Scientist: Which surface of the target does this minibinder cover?

Colleague: A patch of helices and loops on a DUF4274 domain-containing protein from Bacteroidota, where acidic side chains lie among aromatic ones. Every structure and outcome here is a model's prediction, not a laboratory measurement.

Scientist: The target sequence is: MLNDKEKHLINSFEGNNNLKKWIKSIKESNNPFFLKESAETYNWDDGFELPSIIANHPYCDKGTALTLFWLAEGIVYHKGEIAKDEYNGDWVNFCEMIGDKLINETYKEGAVSFNPGLSRVSIYKYKKCGIPEAPYKPVEGVKNR

The 70-residue starting binder is: SRRRRRFRRRLREAAAEIRRRLEAGEDPYQVIREVWDQAPDEFRAFFARPRRRGPPHSRFRHNIDRLLRQ

Backbone model:
């Protein structure tokens, strides 16, 4: 779970544009919810360094990785809706990396749940496009009892 | 300024429309994309950058997400 101190810390990093301290805090964290909240709060127009550190983090679970995929707009990339150009290479590289890791089952199920909230029609369309299921299949977090 | 106030009003209207459609069960990504695609060019211009490097709709989504959290 994400506690109030962690939430305030993340908001402080984003609000003060303090990327260096944010990344340091991520590297020191063992809480997948801190990773997920960081990804959700982060302004992705600021680049892919922070998201890549999360994607390669030892505690990044499948729920967090799916969160990264969808925040990156990985589905747009894999549907082919936006072609590679001279400016979006980092985006393309991230979408390929996170998609490949999801498809190859690199991430283990952990505490973080993720559901993209897709309709049956959208799921059918993605299957028809040939997109492997892993990037759009929900995962339910596994909690300690 | 008047231009900035008009932008903020349109942003709040976009956020309200997105919230309504999400609550009605529409797909999150599809809703954001459709609202963006139907927006006036003047509104979309507030998000323009010459060398965009992030995900295609990241700036719009970021602004929407901040409003929805308020």
């Amino acid at each position: 779970m994400l506690n109030d101190k962690e939430k305030h810390l993340i908001n402080s990093f984003e609000g003060n544009n303090n990327l260096k301290k944010w990344i340091k805090s991520i590297k020191e964290s063992n809480n997948p919810f801190f990773l997920k909240e960081s990804a959700e709060t982060y302004n992705w127009d600021d680049g892919f360094e922070l998201p890549s550190i999360i994607a390669n983090h030892p505690y990044c679970d499948k729920g967090t990785a799916l969160t990264l995929f969808w925040l990156a707009e990985g589905i747009v990339y894999h549907k082919g809706e936006i072609a590679k150009d001279e400016y979006n290479g980092d985006w393309v590289n991230f979408c390929e990396m996170i998609g490949d890791k999801l498809i190859n089952e690199t991430y283990k199920e952990g505490a973080v749940s993720f559901n993209p909230g897709l309709s049956r029609v959208s799921i059918y369309k993605y299957k028809k496009c040939g997109i492997p299921e892993a990037p759009y299949k929900p995962v339910e977090g596994v909690k300690n009892r | 300024s008047r231009r900035r106030r008009r932008f903020r009003r349109r942003l709040r209207e976009a956020a309200a429309e997105i919230r309504r459609r999400l609550e009605a069960g529409e797909d999150p990504y599809q809703v954001i994309r459709e609202v963006w695609d139907q927006a006036p060019d003047e509104f979309r211009a507030f998000f323009a950058r010459p060398r965009r490097r992030g995900p295609p709709h990241s700036r719009f989504r970021h602004n929407i997400d901040r409003l929805l959290r308020q």

Each mutant is compared with its parent, the best design so far. What comes of Arg51→Asp with Arg53→Glu, in the binder's loop before helix 4?

Colleague: The mutant ranks far lower. Arg51 originally rests against target Tyr87, while Arg53 grazes Phe48, Tyr87 and Trp91. With both substitutions, the binder cannot be placed reliably. The acidic surface may repel the new carboxylates, but their effects cannot be separated.

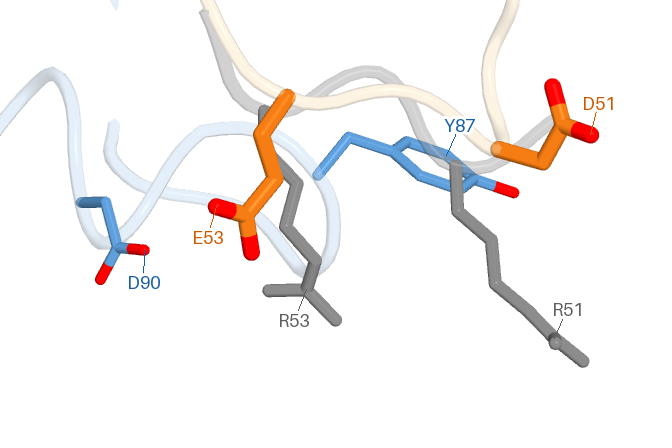
Arg51→Asp and Arg53→Glu near target Tyr87 and Asp90, with old side chains gray, new ones orange and target residues blue. Throughout, dashed lines are the polar contacts of just the one model drawn; the text goes by what most predictions agree on, which may be fewer bonds.

Scientist: And His57→Phe, in helix 4?

Colleague: It is expected to enhance affinity and becomes the parent. Phenylalanine gives up histidine's side-chain hydrogen bond to target Glu73 but keeps the backbone bond and the packing. The binder shifts, bringing its Tyr29 onto target Phe114 and its Gln30 to target Asn115 and Gly117, while its Asp27, Pro28 and Arg33 lose contacts. The gain may come from this new seating.

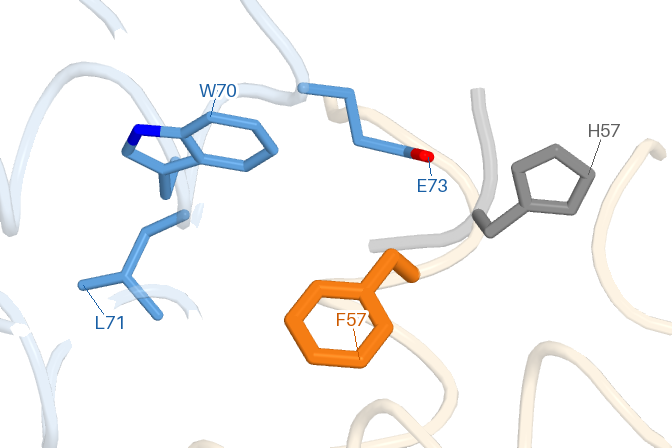
His57→Phe beside target Trp70, Leu71 and Glu73.

Scientist: What about Ser58→Val with His62→Tyr, in the same helix?

Colleague: That pair ranks much lower. In the parent, Ser58 touches target Trp44 and His62 touches target Asn43. The mutant has no dependable placement, so contacts cannot show which substitution is responsible.

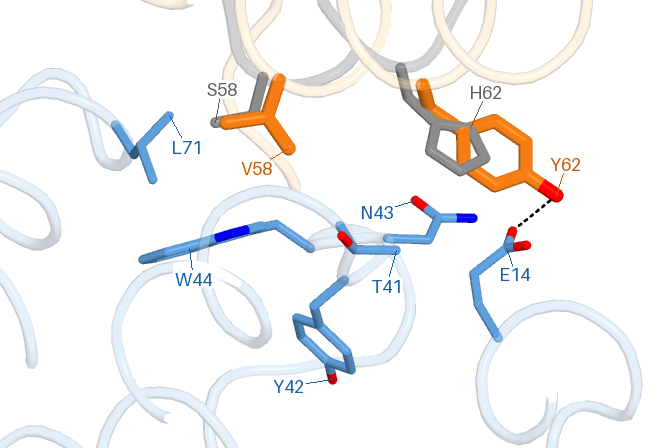
Ser58→Val and His62→Tyr with target Glu14, Asn43, Trp44 and Leu71.

Scientist: Suppose Ser58→Val comes with Arg61→Ala instead?

Colleague: Predicted affinity falls sharply, and the binding arrangement is again uncertain. Alanine cannot reproduce Arg61's hydrogen bond to the target's Glu40 backbone or its reach across Glu40 and Leu71. The branched valine is shared with the previous mutant, which makes it a suspect too.

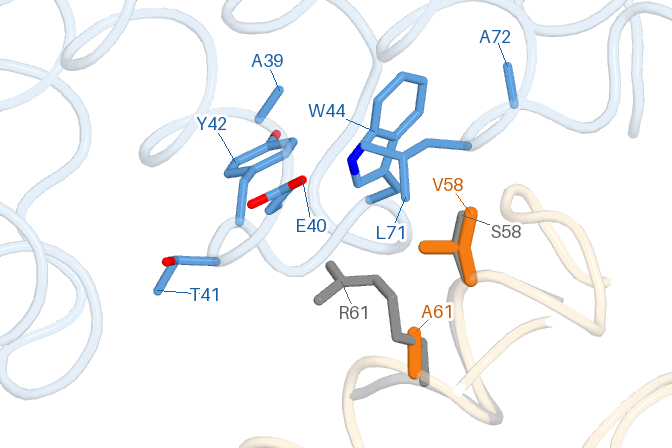
Ser58→Val and Arg61→Ala with target Glu40, Trp44 and Leu71.

Scientist: How does Phe47→Leu, in helix 3, fare?

Colleague: It ranks far lower. Neither side chain contacts the target steadily, yet binder Gln30 loses its bond to target Asn115, and binder Arg61 its packing against target Glu40. Perhaps the larger ring supports the fold that positions them.

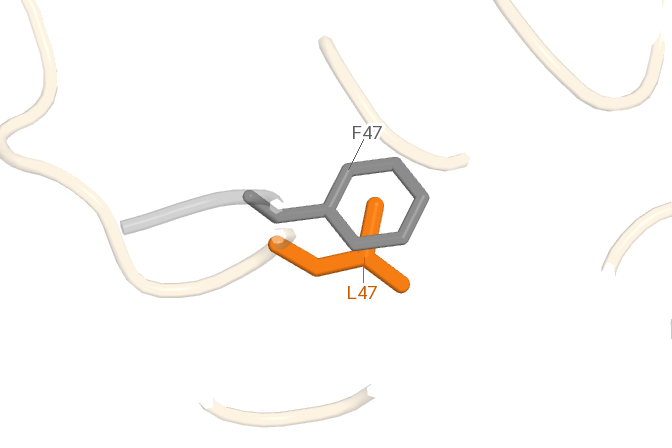
Phe47→Leu, with the old binder laid onto the new pose and no target residue close enough to draw.

Scientist: Back in the loop, what does Arg53→Gly do?

Colleague: It is expected to reduce affinity greatly. In this parent, Arg53 lies against target Asp45 and hydrogen-bonds to the Asp46 backbone, whereas glycine only brushes Phe48 and Trp91. Binder Arg52 also trades its salt bridge with Asp45 for a bond to that residue's backbone. Lost contacts and a floppier loop could both contribute.

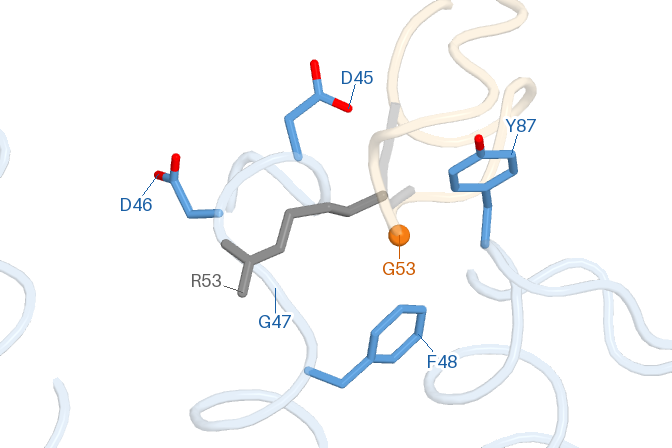
Arg53→Gly near target Asp45, Asp46 and Phe48.

Scientist: And Arg51→Glu together with His62→Tyr?

Colleague: The ranking is about level, so the parent stays. Glu51 still touches target Tyr87 but lacks arginine's hydrogen bond to it. Tyr62 keeps the contact with target Asn43 and adds packing and a hydrogen bond with Glu14. A loss and a gain may be cancelling.

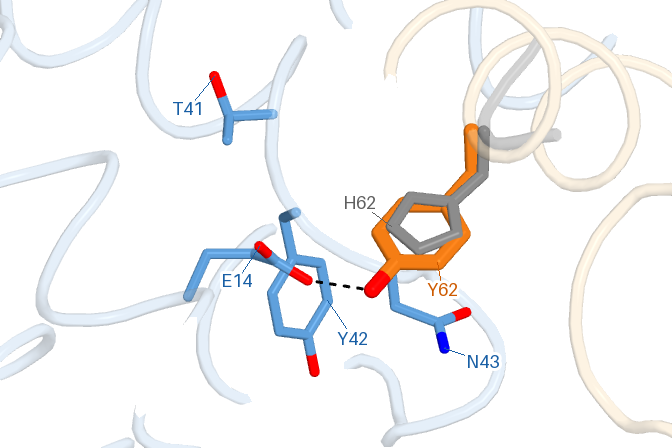
His62→Tyr with target Glu14, Thr41, Tyr42 and Asn43.

Scientist: What happens with Arg33→His, in helix 2?

Colleague: Expected affinity hardly moves, and the substitution is not kept. The salt bridge to target Glu73 gives way to contact with Trp70 and a hydrogen bond to the Pro116 backbone, which may compensate.

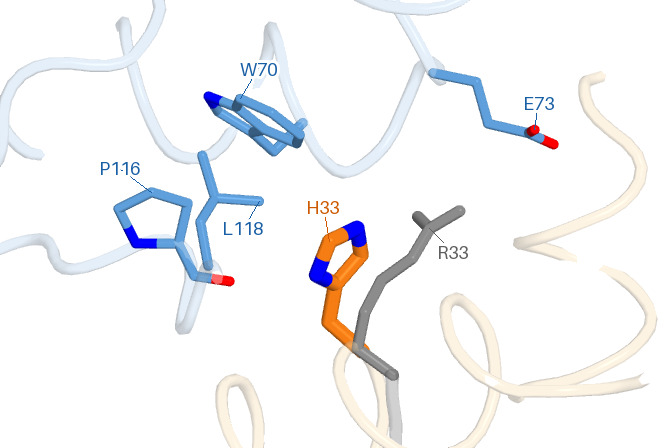
Arg33→His among target Trp70, Glu73 and Pro116.

Scientist: How about Gly54→Val, in the loop, with His62→Tyr?

Colleague: This mutant ranks higher, and both substitutions pass into the new parent. Where glycine makes a backbone hydrogen bond to target Asp45, valine nestles against Trp44, Asp45 and Phe48, giving those rings a nonpolar partner. Tyr62 extends histidine's contact with target Asn43 to Tyr42 and Glu14, and hydrogen-bonds to the latter. Either or both could explain the gain.

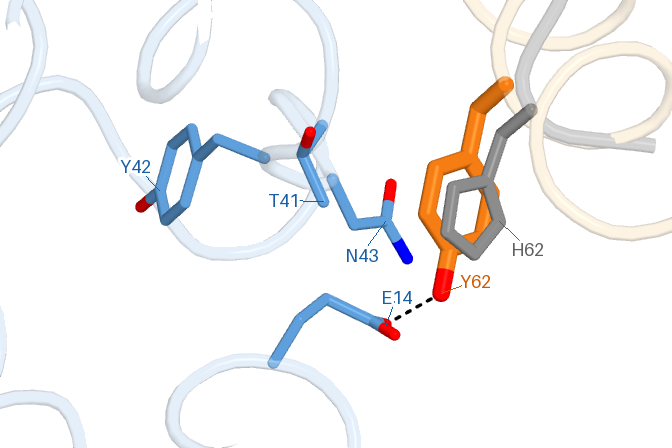
His62→Tyr beside target Glu14, Tyr42 and Asn43.

Scientist: What of Arg20→Ala, in helix 1?

Colleague: The ranking is essentially unchanged, and the parent stands. Neither residue has a lasting contact with the target, which probably explains the indifference.

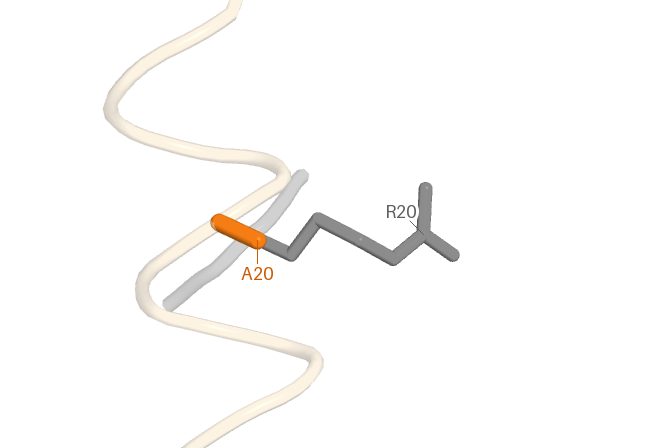
Arg20→Ala, with no target residue near enough to draw.

Scientist: And Asp27→Pro, in the loop before helix 2?

Colleague: It ranks lower. Aspartate only skims target Asn115, while proline settles against Gly117. However, binder Tyr29 leaves target Phe114 and Pro116 for a hydrogen bond to Glu73, and binder Gln30 loses its bond to the Asn115 backbone. Proline's rigidity may displace these neighbours.

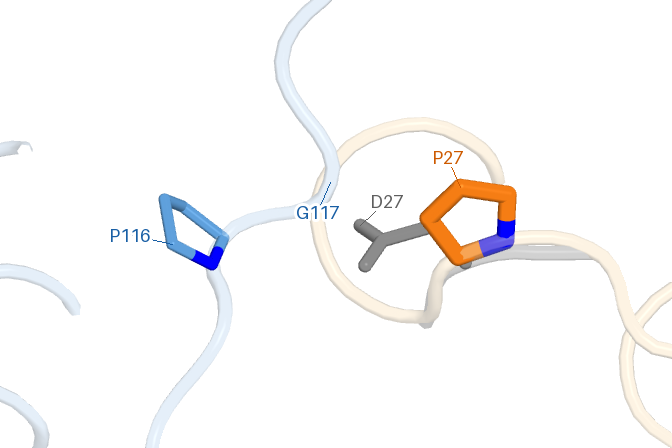
Asp27→Pro near target Pro116 and Gly117, with the old binder laid onto the new pose.

Scientist: What does Arg33→Lys give?

Colleague: About the same predicted affinity, so arginine stays. Lysine preserves the positive charge and the salt bridge to target Glu73, apparently doing the same job.

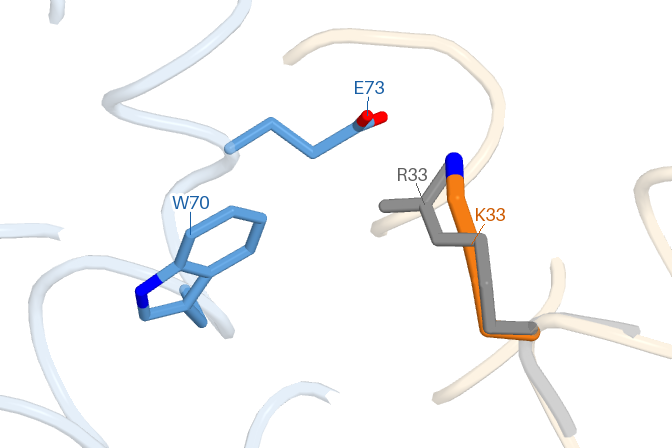
Arg33→Lys beside target Trp70 and Glu73.

Scientist: And Tyr62→Phe, in helix 4?

Colleague: That is expected to reduce affinity substantially. The ring still lies against target Glu14, Tyr42 and Asn43, but the hydrogen bond to Glu14 disappears. Since only the hydroxyl is removed, its bond to that carboxylate looks like a major part of tyrosine's value.

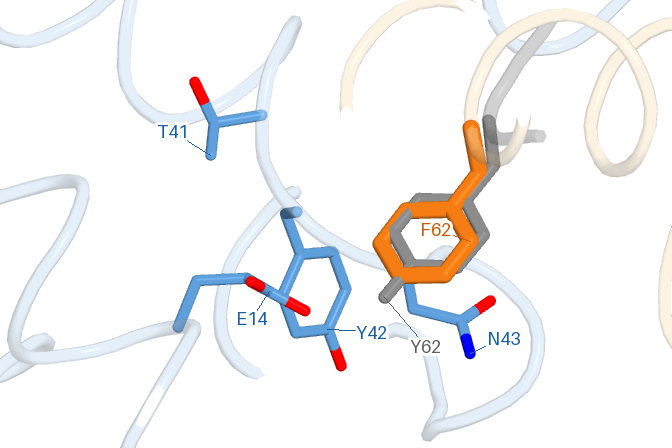
Tyr62→Phe with target Glu14, Tyr42 and Asn43.

Scientist: How do Arg52→Lys in the loop and Asp65→Phe in helix 4 do together?

Colleague: They rank lower than the parent. Arg52 grazes target Asn88, and lysine is similarly peripheral, near Tyr87 and Asn88. Position 65 goes from a faint touch on target Glu40 to packing against Thr41. These contacts do not explain the decline.

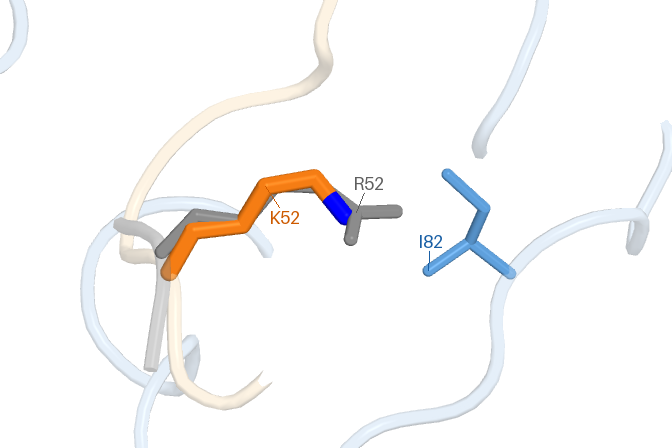
Arg52→Lys with target Ile82.

Scientist: What about Val54→Glu, in the loop?

Colleague: Reduced affinity is expected. Valine's contacts with target Trp44 and Phe48 vanish, and the new carboxylate sits against the like-charged Asp45. Binder Arg53 also loses its bond to the Asp45 backbone. Repulsion and lost nonpolar packing are both plausible causes.

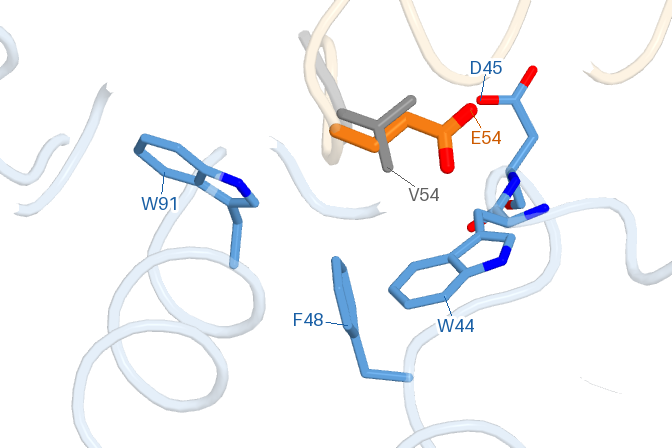
Val54→Glu among target Trp44, Asp45, Phe48 and Trp91.

Scientist: And Arg51→Glu combined with Ser58→Val?

Colleague: The combination ranks far lower. Position 51 loses its hold on target Tyr87. Serine's hydrogen bond to the target's Leu71 backbone goes, and valine meets Glu73 and Trp91 instead. The binder shifts, and its Tyr29 and Gln30 lose contacts with target Phe114, Asn115 and Pro116. Valine may fit poorly here, though this pair cannot isolate its effect.

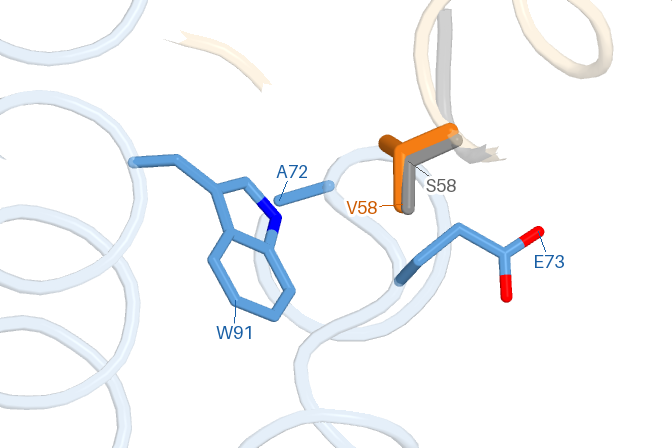
Ser58→Val near target Ala72, Glu73 and Trp91, with the old binder laid onto the new pose.

Scientist: Which design is best overall?

Colleague: The one carrying His57→Phe, Gly54→Val and His62→Tyr. It ranks far higher than the start, and its interface is predicted with confidence. Its sequence is: SRRRRRFRRRLREAAAEIRRRLEAGEDPYQVIREVWDQAPDEFRAFFARPRRRVPPFSRFRYNIDRLLRQ

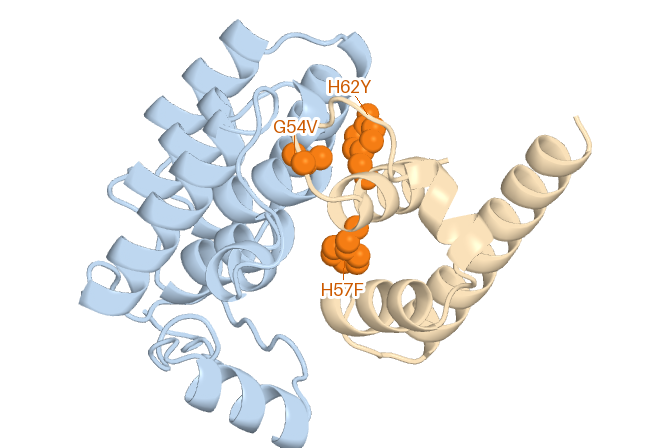
The whole final complex, with the target pale blue, the binder pale orange and side chains that differ from the start as orange spheres.

Scientist: So what does this target want from a binder?

Colleague: The predictions favor nonpolar packing surrounded by hydrogen-bond donors and positive charges. On the binder, that means valine at 54 against target Trp44 and Phe48, phenylalanine at 57 against target Glu73, and tyrosine at 62 with its hydroxyl reaching target Glu14.

They also favor keeping binder Arg53 by the target's Asp45 backbone, Phe47 as a likely structural support, and Tyr29 and Gln30 against the target loop from Phe114 to Gly117. Binder arginines 51, 59, 61 and 69 meet target Tyr87, Asp45, Glu40 and Glu14 respectively, though none is changed alone. Binder position 33 tolerates lysine or histidine, and position 20 tolerates alanine.

The predictions argue against acidic residues in the binder loop from 51 to 54, most clearly at 54, and against glycine at 53, proline at 27, leucine at 47 and removing the hydroxyl at 62. Small, polar serine looks safer at 58, since every mutant with valine there ranks far lower, although each also carries a second substitution.